The target is a YCII-related domain-containing protein from Leptospirillum ferrooxidans.

Target sequence: MVLYTVVIRYAKSREEVGAVVESHRAYLDGFIENGMLLASGPLETGDGGILWVRANSRESLMEMIEGDPYSLSGVAEFSVLGFDVKKLAPGMVSTLSV

Starting nanobody binder, numbered sequentially along the chain: QVKLEESGGGLVQAGRSLRLSCAASEHLDSLFLMGWFRQAPGKERESVAVIIIDKDSTSYADSVKGRFTISRDNAKKTLYLQMNSLKPEDTAVYYCAAMEGSDPRWSSWGQGTQVTVSS

All structures and binding effects here are model predictions, and experiments might show something different.

Design 1 makes two changes to the binder, S57→L in CDR2 and G101→K in CDR3, and ranks lower than the start, which remains the incumbent. S57 has no lasting contact with the target, while G101 only grazes the target's N34 and M36. Both changes add bulk, but the variant has no reliable modelled pose to show where it goes.

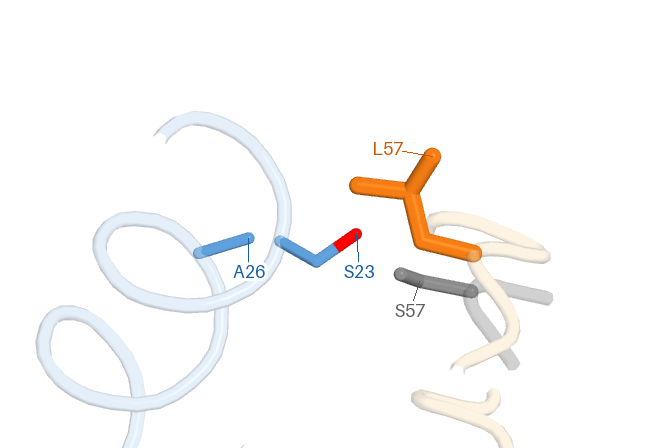
S57→L near target S23 and A26, with the old side chain gray, the new one orange and the target's residues blue. Dashes in these pictures mark polar contacts in a single prediction; the text follows the consensus of the predictions, so the two can differ.

Design 2 pairs D29→S in CDR1 with S57→L and is predicted to bind worse. Neither original residue touches the target consistently, and the new complex is uncertain, so the contacts do not explain the loss.

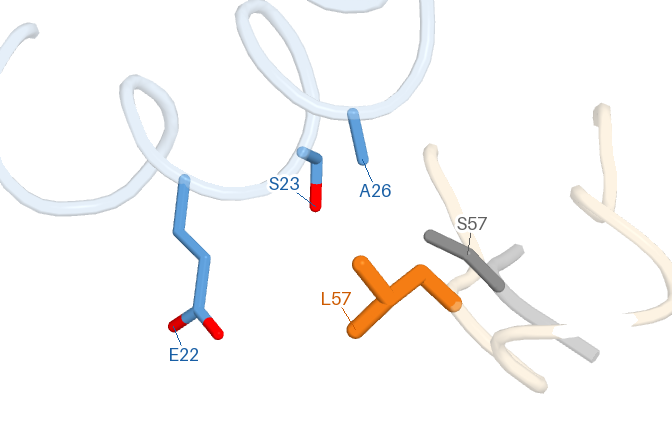
S57→L beside target E22, S23 and A26.

Design 3 changes P104→A and R105→K in CDR3, and predicted affinity decreases. In the incumbent, P104 nestles against target F31, M36, A55, S60 and M64, with a backbone hydrogen bond to M64, while R105 lies against target S60 and E63. Alanine would fill less of this largely nonpolar patch and loosen the loop. However, the variant cannot be placed reliably, and the lysine may also contribute.

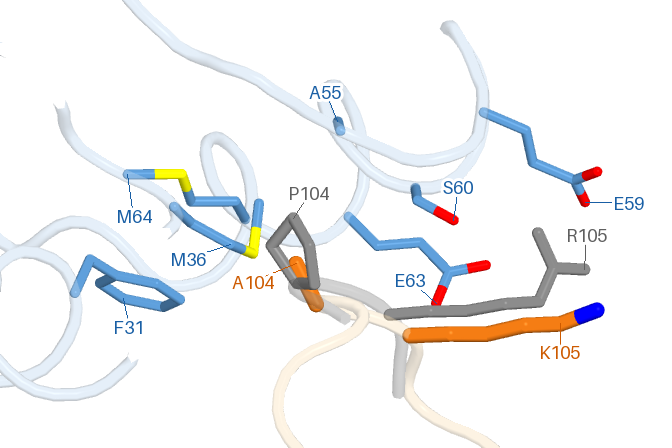
P104→A and R105→K with target F31, M36, A55, S60, E63 and M64.

Design 4, S57→L alone, ranks lower. A small polar residue with no steady partner becomes a larger hydrophobic one, and no dependable pose emerges. The leucine is unfavorable in the starting background, for reasons the contacts leave open.

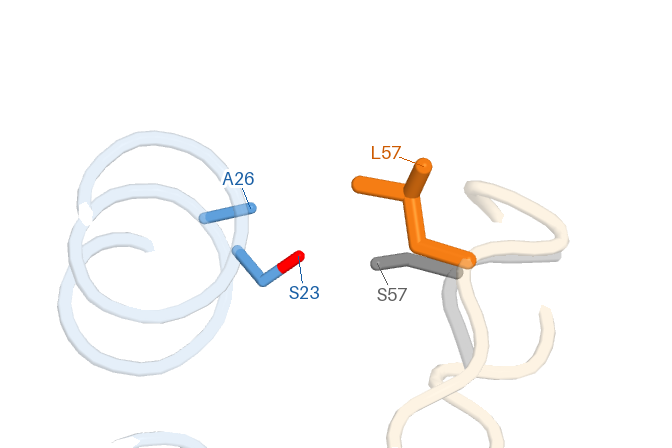
S57→L next to target S23 and A26.

With S102→R in CDR3, design 5 is predicted to bind worse. The serine just brushes target M36. A long, charged side chain may be hard to accommodate by that methionine, though the arginine's position is unresolved.

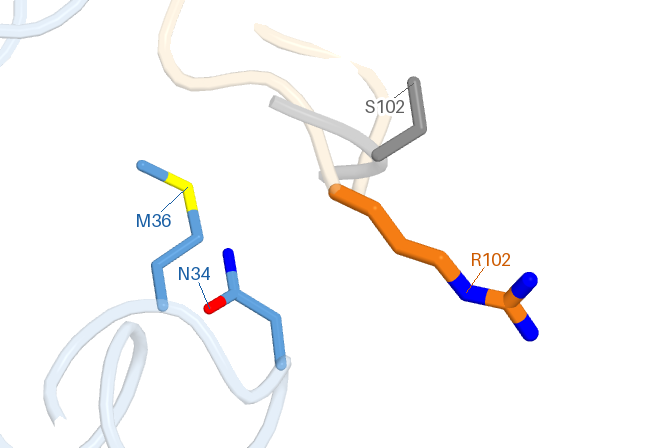
S102→R near target N34 and M36.

Design 6 combines G101→K with W106→L, and predicted affinity falls. W106, in CDR3, rests against target E63 and is hydrogen-bonded to it, with the backbones of both residues involved. Leucine lacks the broad indole ring and its hydrogen-bond donor, which could matter. Without a trustworthy pose, its effect cannot be separated from that of the lysine.

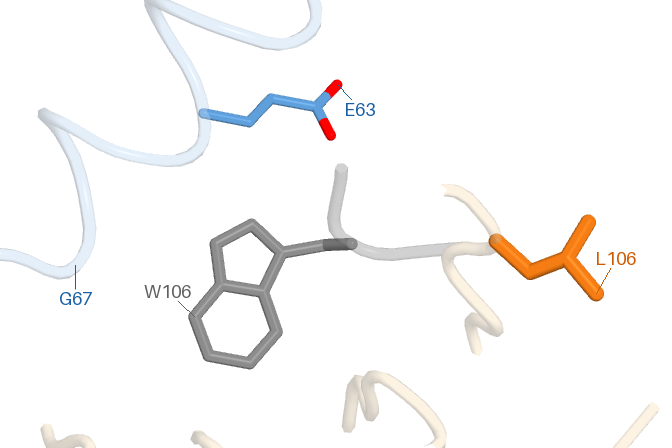
W106→L with target E63 and G67, the variant overlaid on the incumbent's pose.

Design 7 carries only G101→K and ranks below the incumbent. The glycine sits at the fringe of target N34 and M36, and the lysine variant has no clear placement. The loop may need glycine's small size or backbone freedom here.

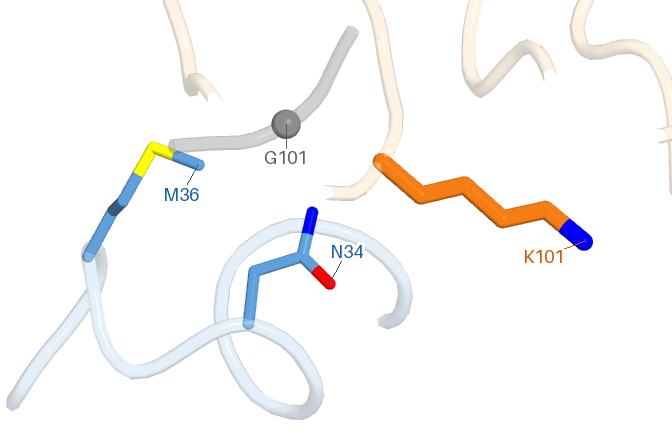
G101→K near target N34 and M36, the variant overlaid on the incumbent's pose.

In design 8, L33→A in CDR1 decreases predicted affinity. L33 leans on the target's aromatic Y27 and F31. Cutting it back to a methyl group probably gives up that hydrophobic contact, although the resulting pose is too uncertain to confirm this.

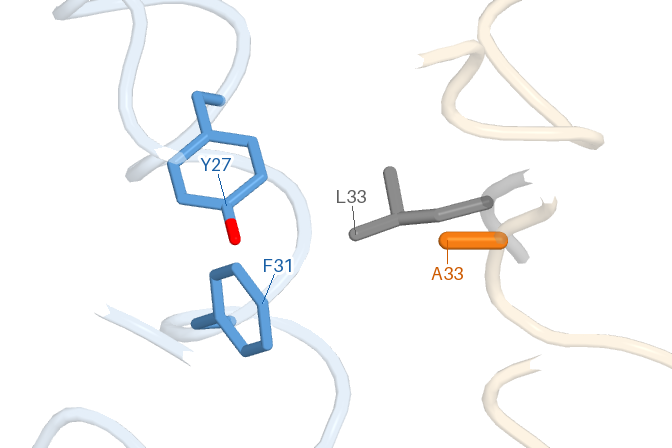
L33→A beside target Y27 and F31.

Design 9 combines L33→A with S57→L and ranks higher, becoming the incumbent. A33 no longer holds target Y27 and F31, while L57 reaches target E22, presumably along the nonpolar part of its side chain. Binder F32 shifts from target F31 to Y27, and binder M99 also gains Y27. Target G67 now meets binder W106 instead of V50, and binder D54 is no longer close to the like-charged target E33.

Each change ranks lower alone, so the gain belongs to the pair. One reading is that the smaller residue at 33 lets the binder settle differently, and the leucine supports that new seating.

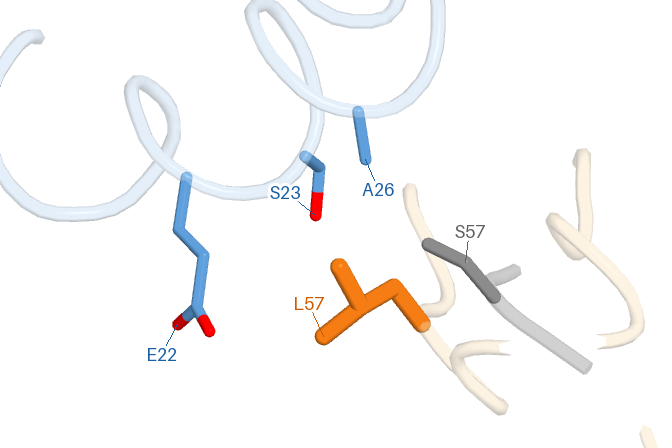
S57→L with target E22, S23 and A26.

Design 10 adds S102→R to this incumbent and is predicted to bind far worse. S102 now has no persistent target contact to lose, and the variant lacks a credible pose. Arginine is unfavorable in both backgrounds, perhaps through its effect on the shape of CDR3.

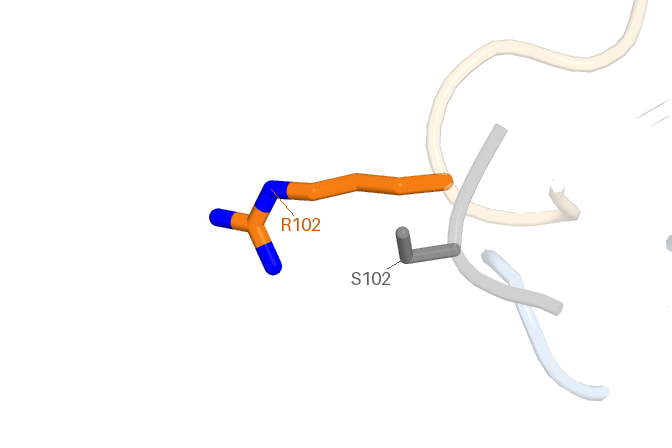
S102→R, with no target residue near enough to be drawn.

Design 11 makes L57→P, and predicted affinity drops sharply. The leucine lies against target E22, whereas the proline variant cannot be positioned with confidence. Proline has a shorter reach, restricts the backbone and removes an amide hydrogen, so it may disturb CDR2 as well as that contact.

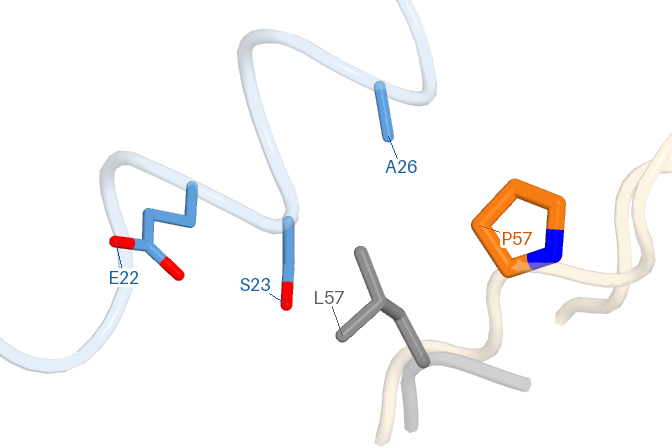
L57→P near target E22, S23 and A26.

With F32→L in CDR1, design 12 ranks much lower. F32 covers Y27 and G30 on a target helix, where glycine's lack of a side chain leaves room for a flat ring. Branched leucine plausibly fits that surface less well despite being hydrophobic, though its own contacts are undetermined.

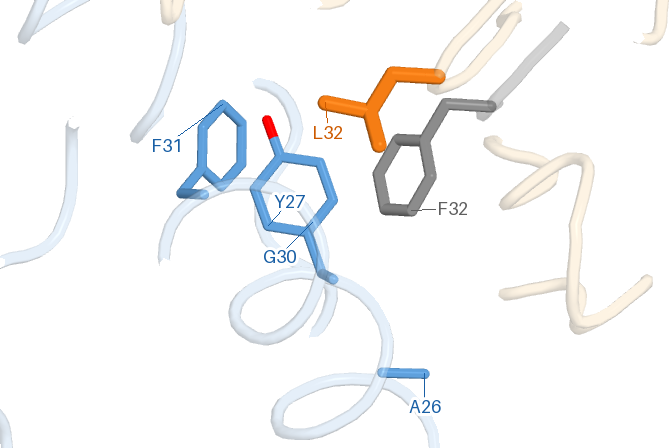
F32→L with target A26, Y27, G30 and F31.

Design 13, S59→F in CDR2, is predicted to bind much worse. The small serine already touches target P69. A phenyl ring may be too large for the gap, but there is no reliable pose in which to check for crowding.

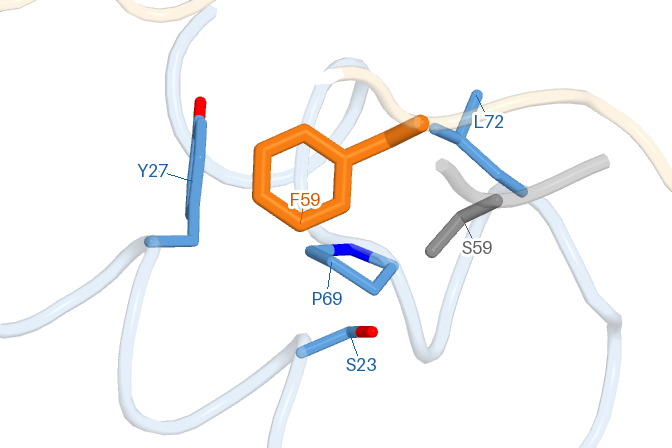
S59→F among target S23, Y27, P69 and L72.

Design 14 brings together F32→Y and L57→F, with a large decrease in predicted affinity. One change adds a hydroxyl to the ring lying on target Y27 and G30, and the other enlarges the side chain at target E22. Either could spoil a close fit, and the uncertain complex does not distinguish them.

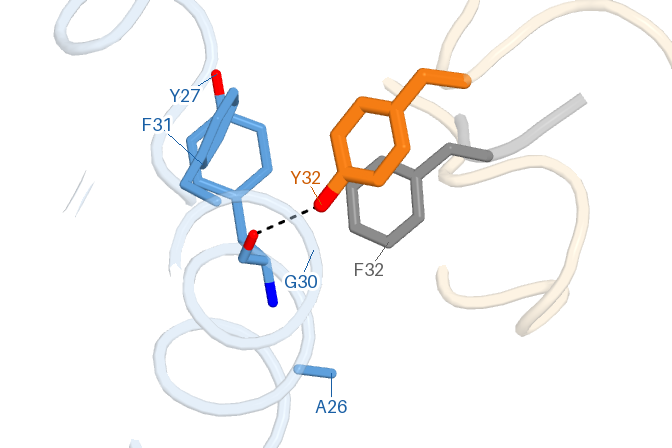
F32→Y beside target A26, Y27, G30 and F31.

Design 15 makes M99→G in CDR3, and predicted affinity increases, so the change is carried forward. The methionine's contacts with target Y27 and F31 disappear, and glycine makes no stable ones of its own. Further along the loop, binder D103 gains a hydrogen bond to target N34, and binder P104 leaves target M36 while picking up G30 and N34. Less bulk and a freer backbone apparently let CDR3 rearrange, outweighing the lost packing.

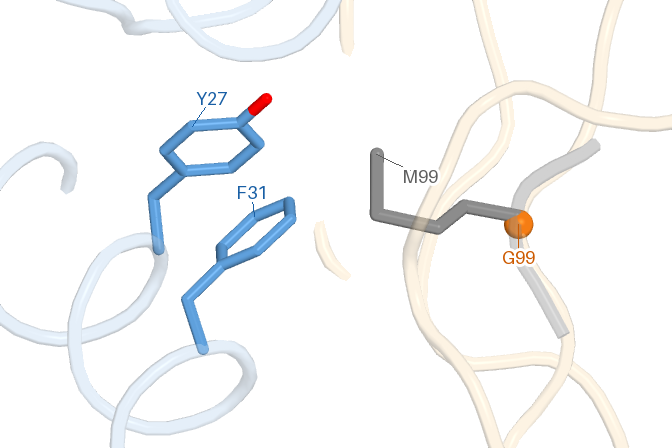
M99→G near target Y27 and F31.

Design 16, with F32→L and P104→A, ranks far below the new incumbent. Both original rings lie on the same region of the target, F32 on Y27 and G30, and P104 on G30, F31 and N34. The replacements probably cover it less well, though their placement is unclear. Since F32→L alone is already costly in design 12, the alanine's share is unknown.

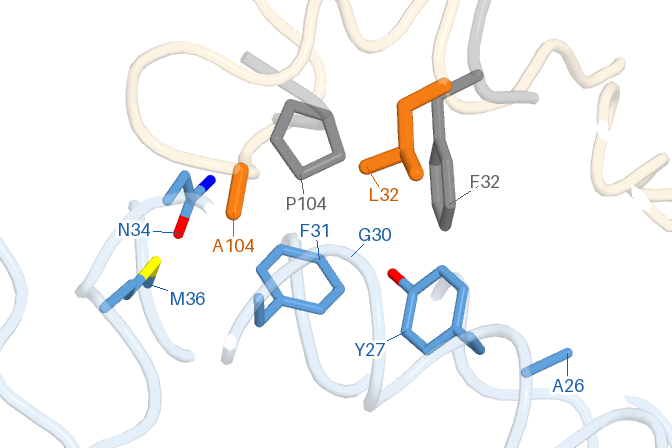
P104→A and F32→L with target A26, Y27, G30, F31, N34 and M36.

Design 17 changes R105→P and is predicted to bind better, replacing the incumbent. By this stage the arginine rests only on target M36, whereas the proline fits against target F31, M36, S60, E63 and M64, much of the patch that binder P104 occupies in the starting design. Binder F32 regains target F31, and the backbones of binder E100 and G101 form hydrogen bonds to target N34. In exchange, D103 loses its bond to N34, and P104 leaves target G30 and F31. A compact nonpolar ring likely suits this patch better than a long charged chain, and may also steady the loop.

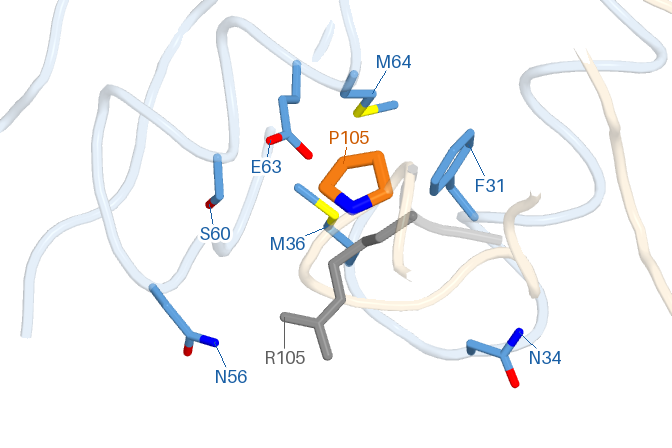
R105→P among target F31, N34, M36, N56, S60, E63 and M64.

Design 18 applies G101→K and W106→F, and predicted affinity decreases steeply. The backbone hydrogen bond from G101 to target N34 gives way to a glancing touch by lysine. F106 keeps the contact with target G67 but loses the tryptophan's packing and hydrogen bonds at target E63. Binder E100 also loses its bond to N34, and binder S47 and L57 stop packing against target E66 and E22, respectively. The disturbance thus extends beyond CDR3, and either change could contribute.

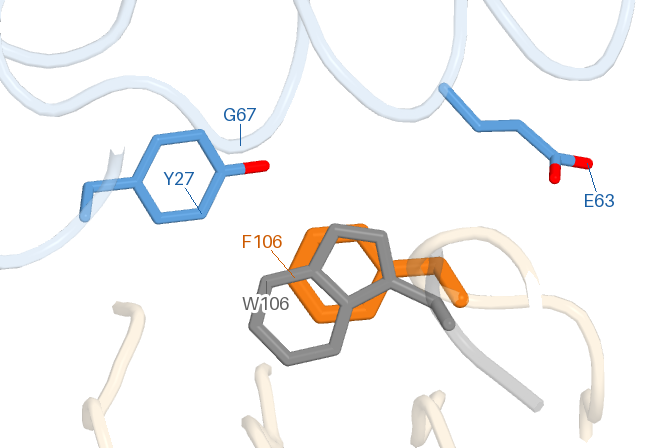
W106→F with target Y27, E63 and G67.

The best overall is design 17, which carries L33→A, S57→L, M99→G and R105→P. It ranks far higher than the start, and its interface is predicted with confidence.

Final sequence: QVKLEESGGGLVQAGRSLRLSCAASEHLDSLFAMGWFRQAPGKERESVAVIIIDKDLTSYADSVKGRFTISRDNAKKTLYLQMNSLKPEDTAVYYCAAGEGSDPPWSSWGQGTQVTVSS

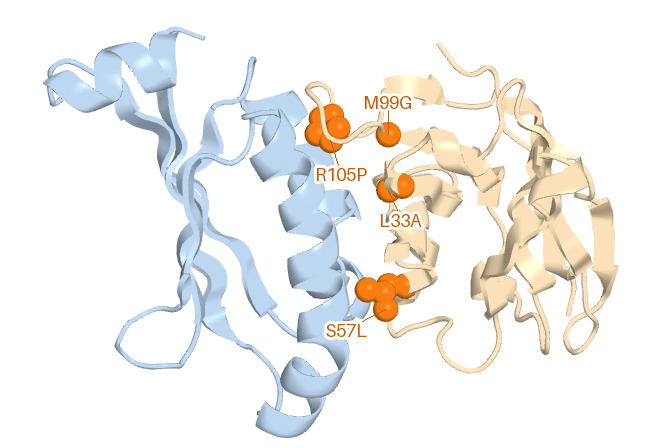
The whole final complex, with the target pale blue, the binder pale orange and the side chains that differ from the start as orange spheres.

Against this target, the predictions favor closely fitting rings over the nonpolar surface around target Y27, F31, M36 and M64. On the binder, that means phenylalanine at 32 and proline at 105, with tryptophan at 106 alongside on target E63 and G67. They also favor alanine at 33 together with leucine at 57, and glycine at 99, which appear to give the binder room to settle. Polar contacts border this surface: the backbones of binder E100 and G101 bond to target N34, and binder D103 bonds to target N56 and S60.

Other binder positions support the modelled interface but are never varied, so their preferences are untested. F37, R45 and S47 gather around target E66, with R45 forming a salt bridge. D62 forms another with target K12, while hydrophobic V50 meets target L72 and I52 meets target A26 and Y27.

The predictions disfavor lysine at binder position 101, arginine at 102, phenylalanine at 59, proline at 57 and leucine at 32. Replacing W106 also ranks lower, though it is only tried alongside G101→K. Finally, they favor keeping L33→A and S57→L together, since either alone decreases the starting design's predicted affinity.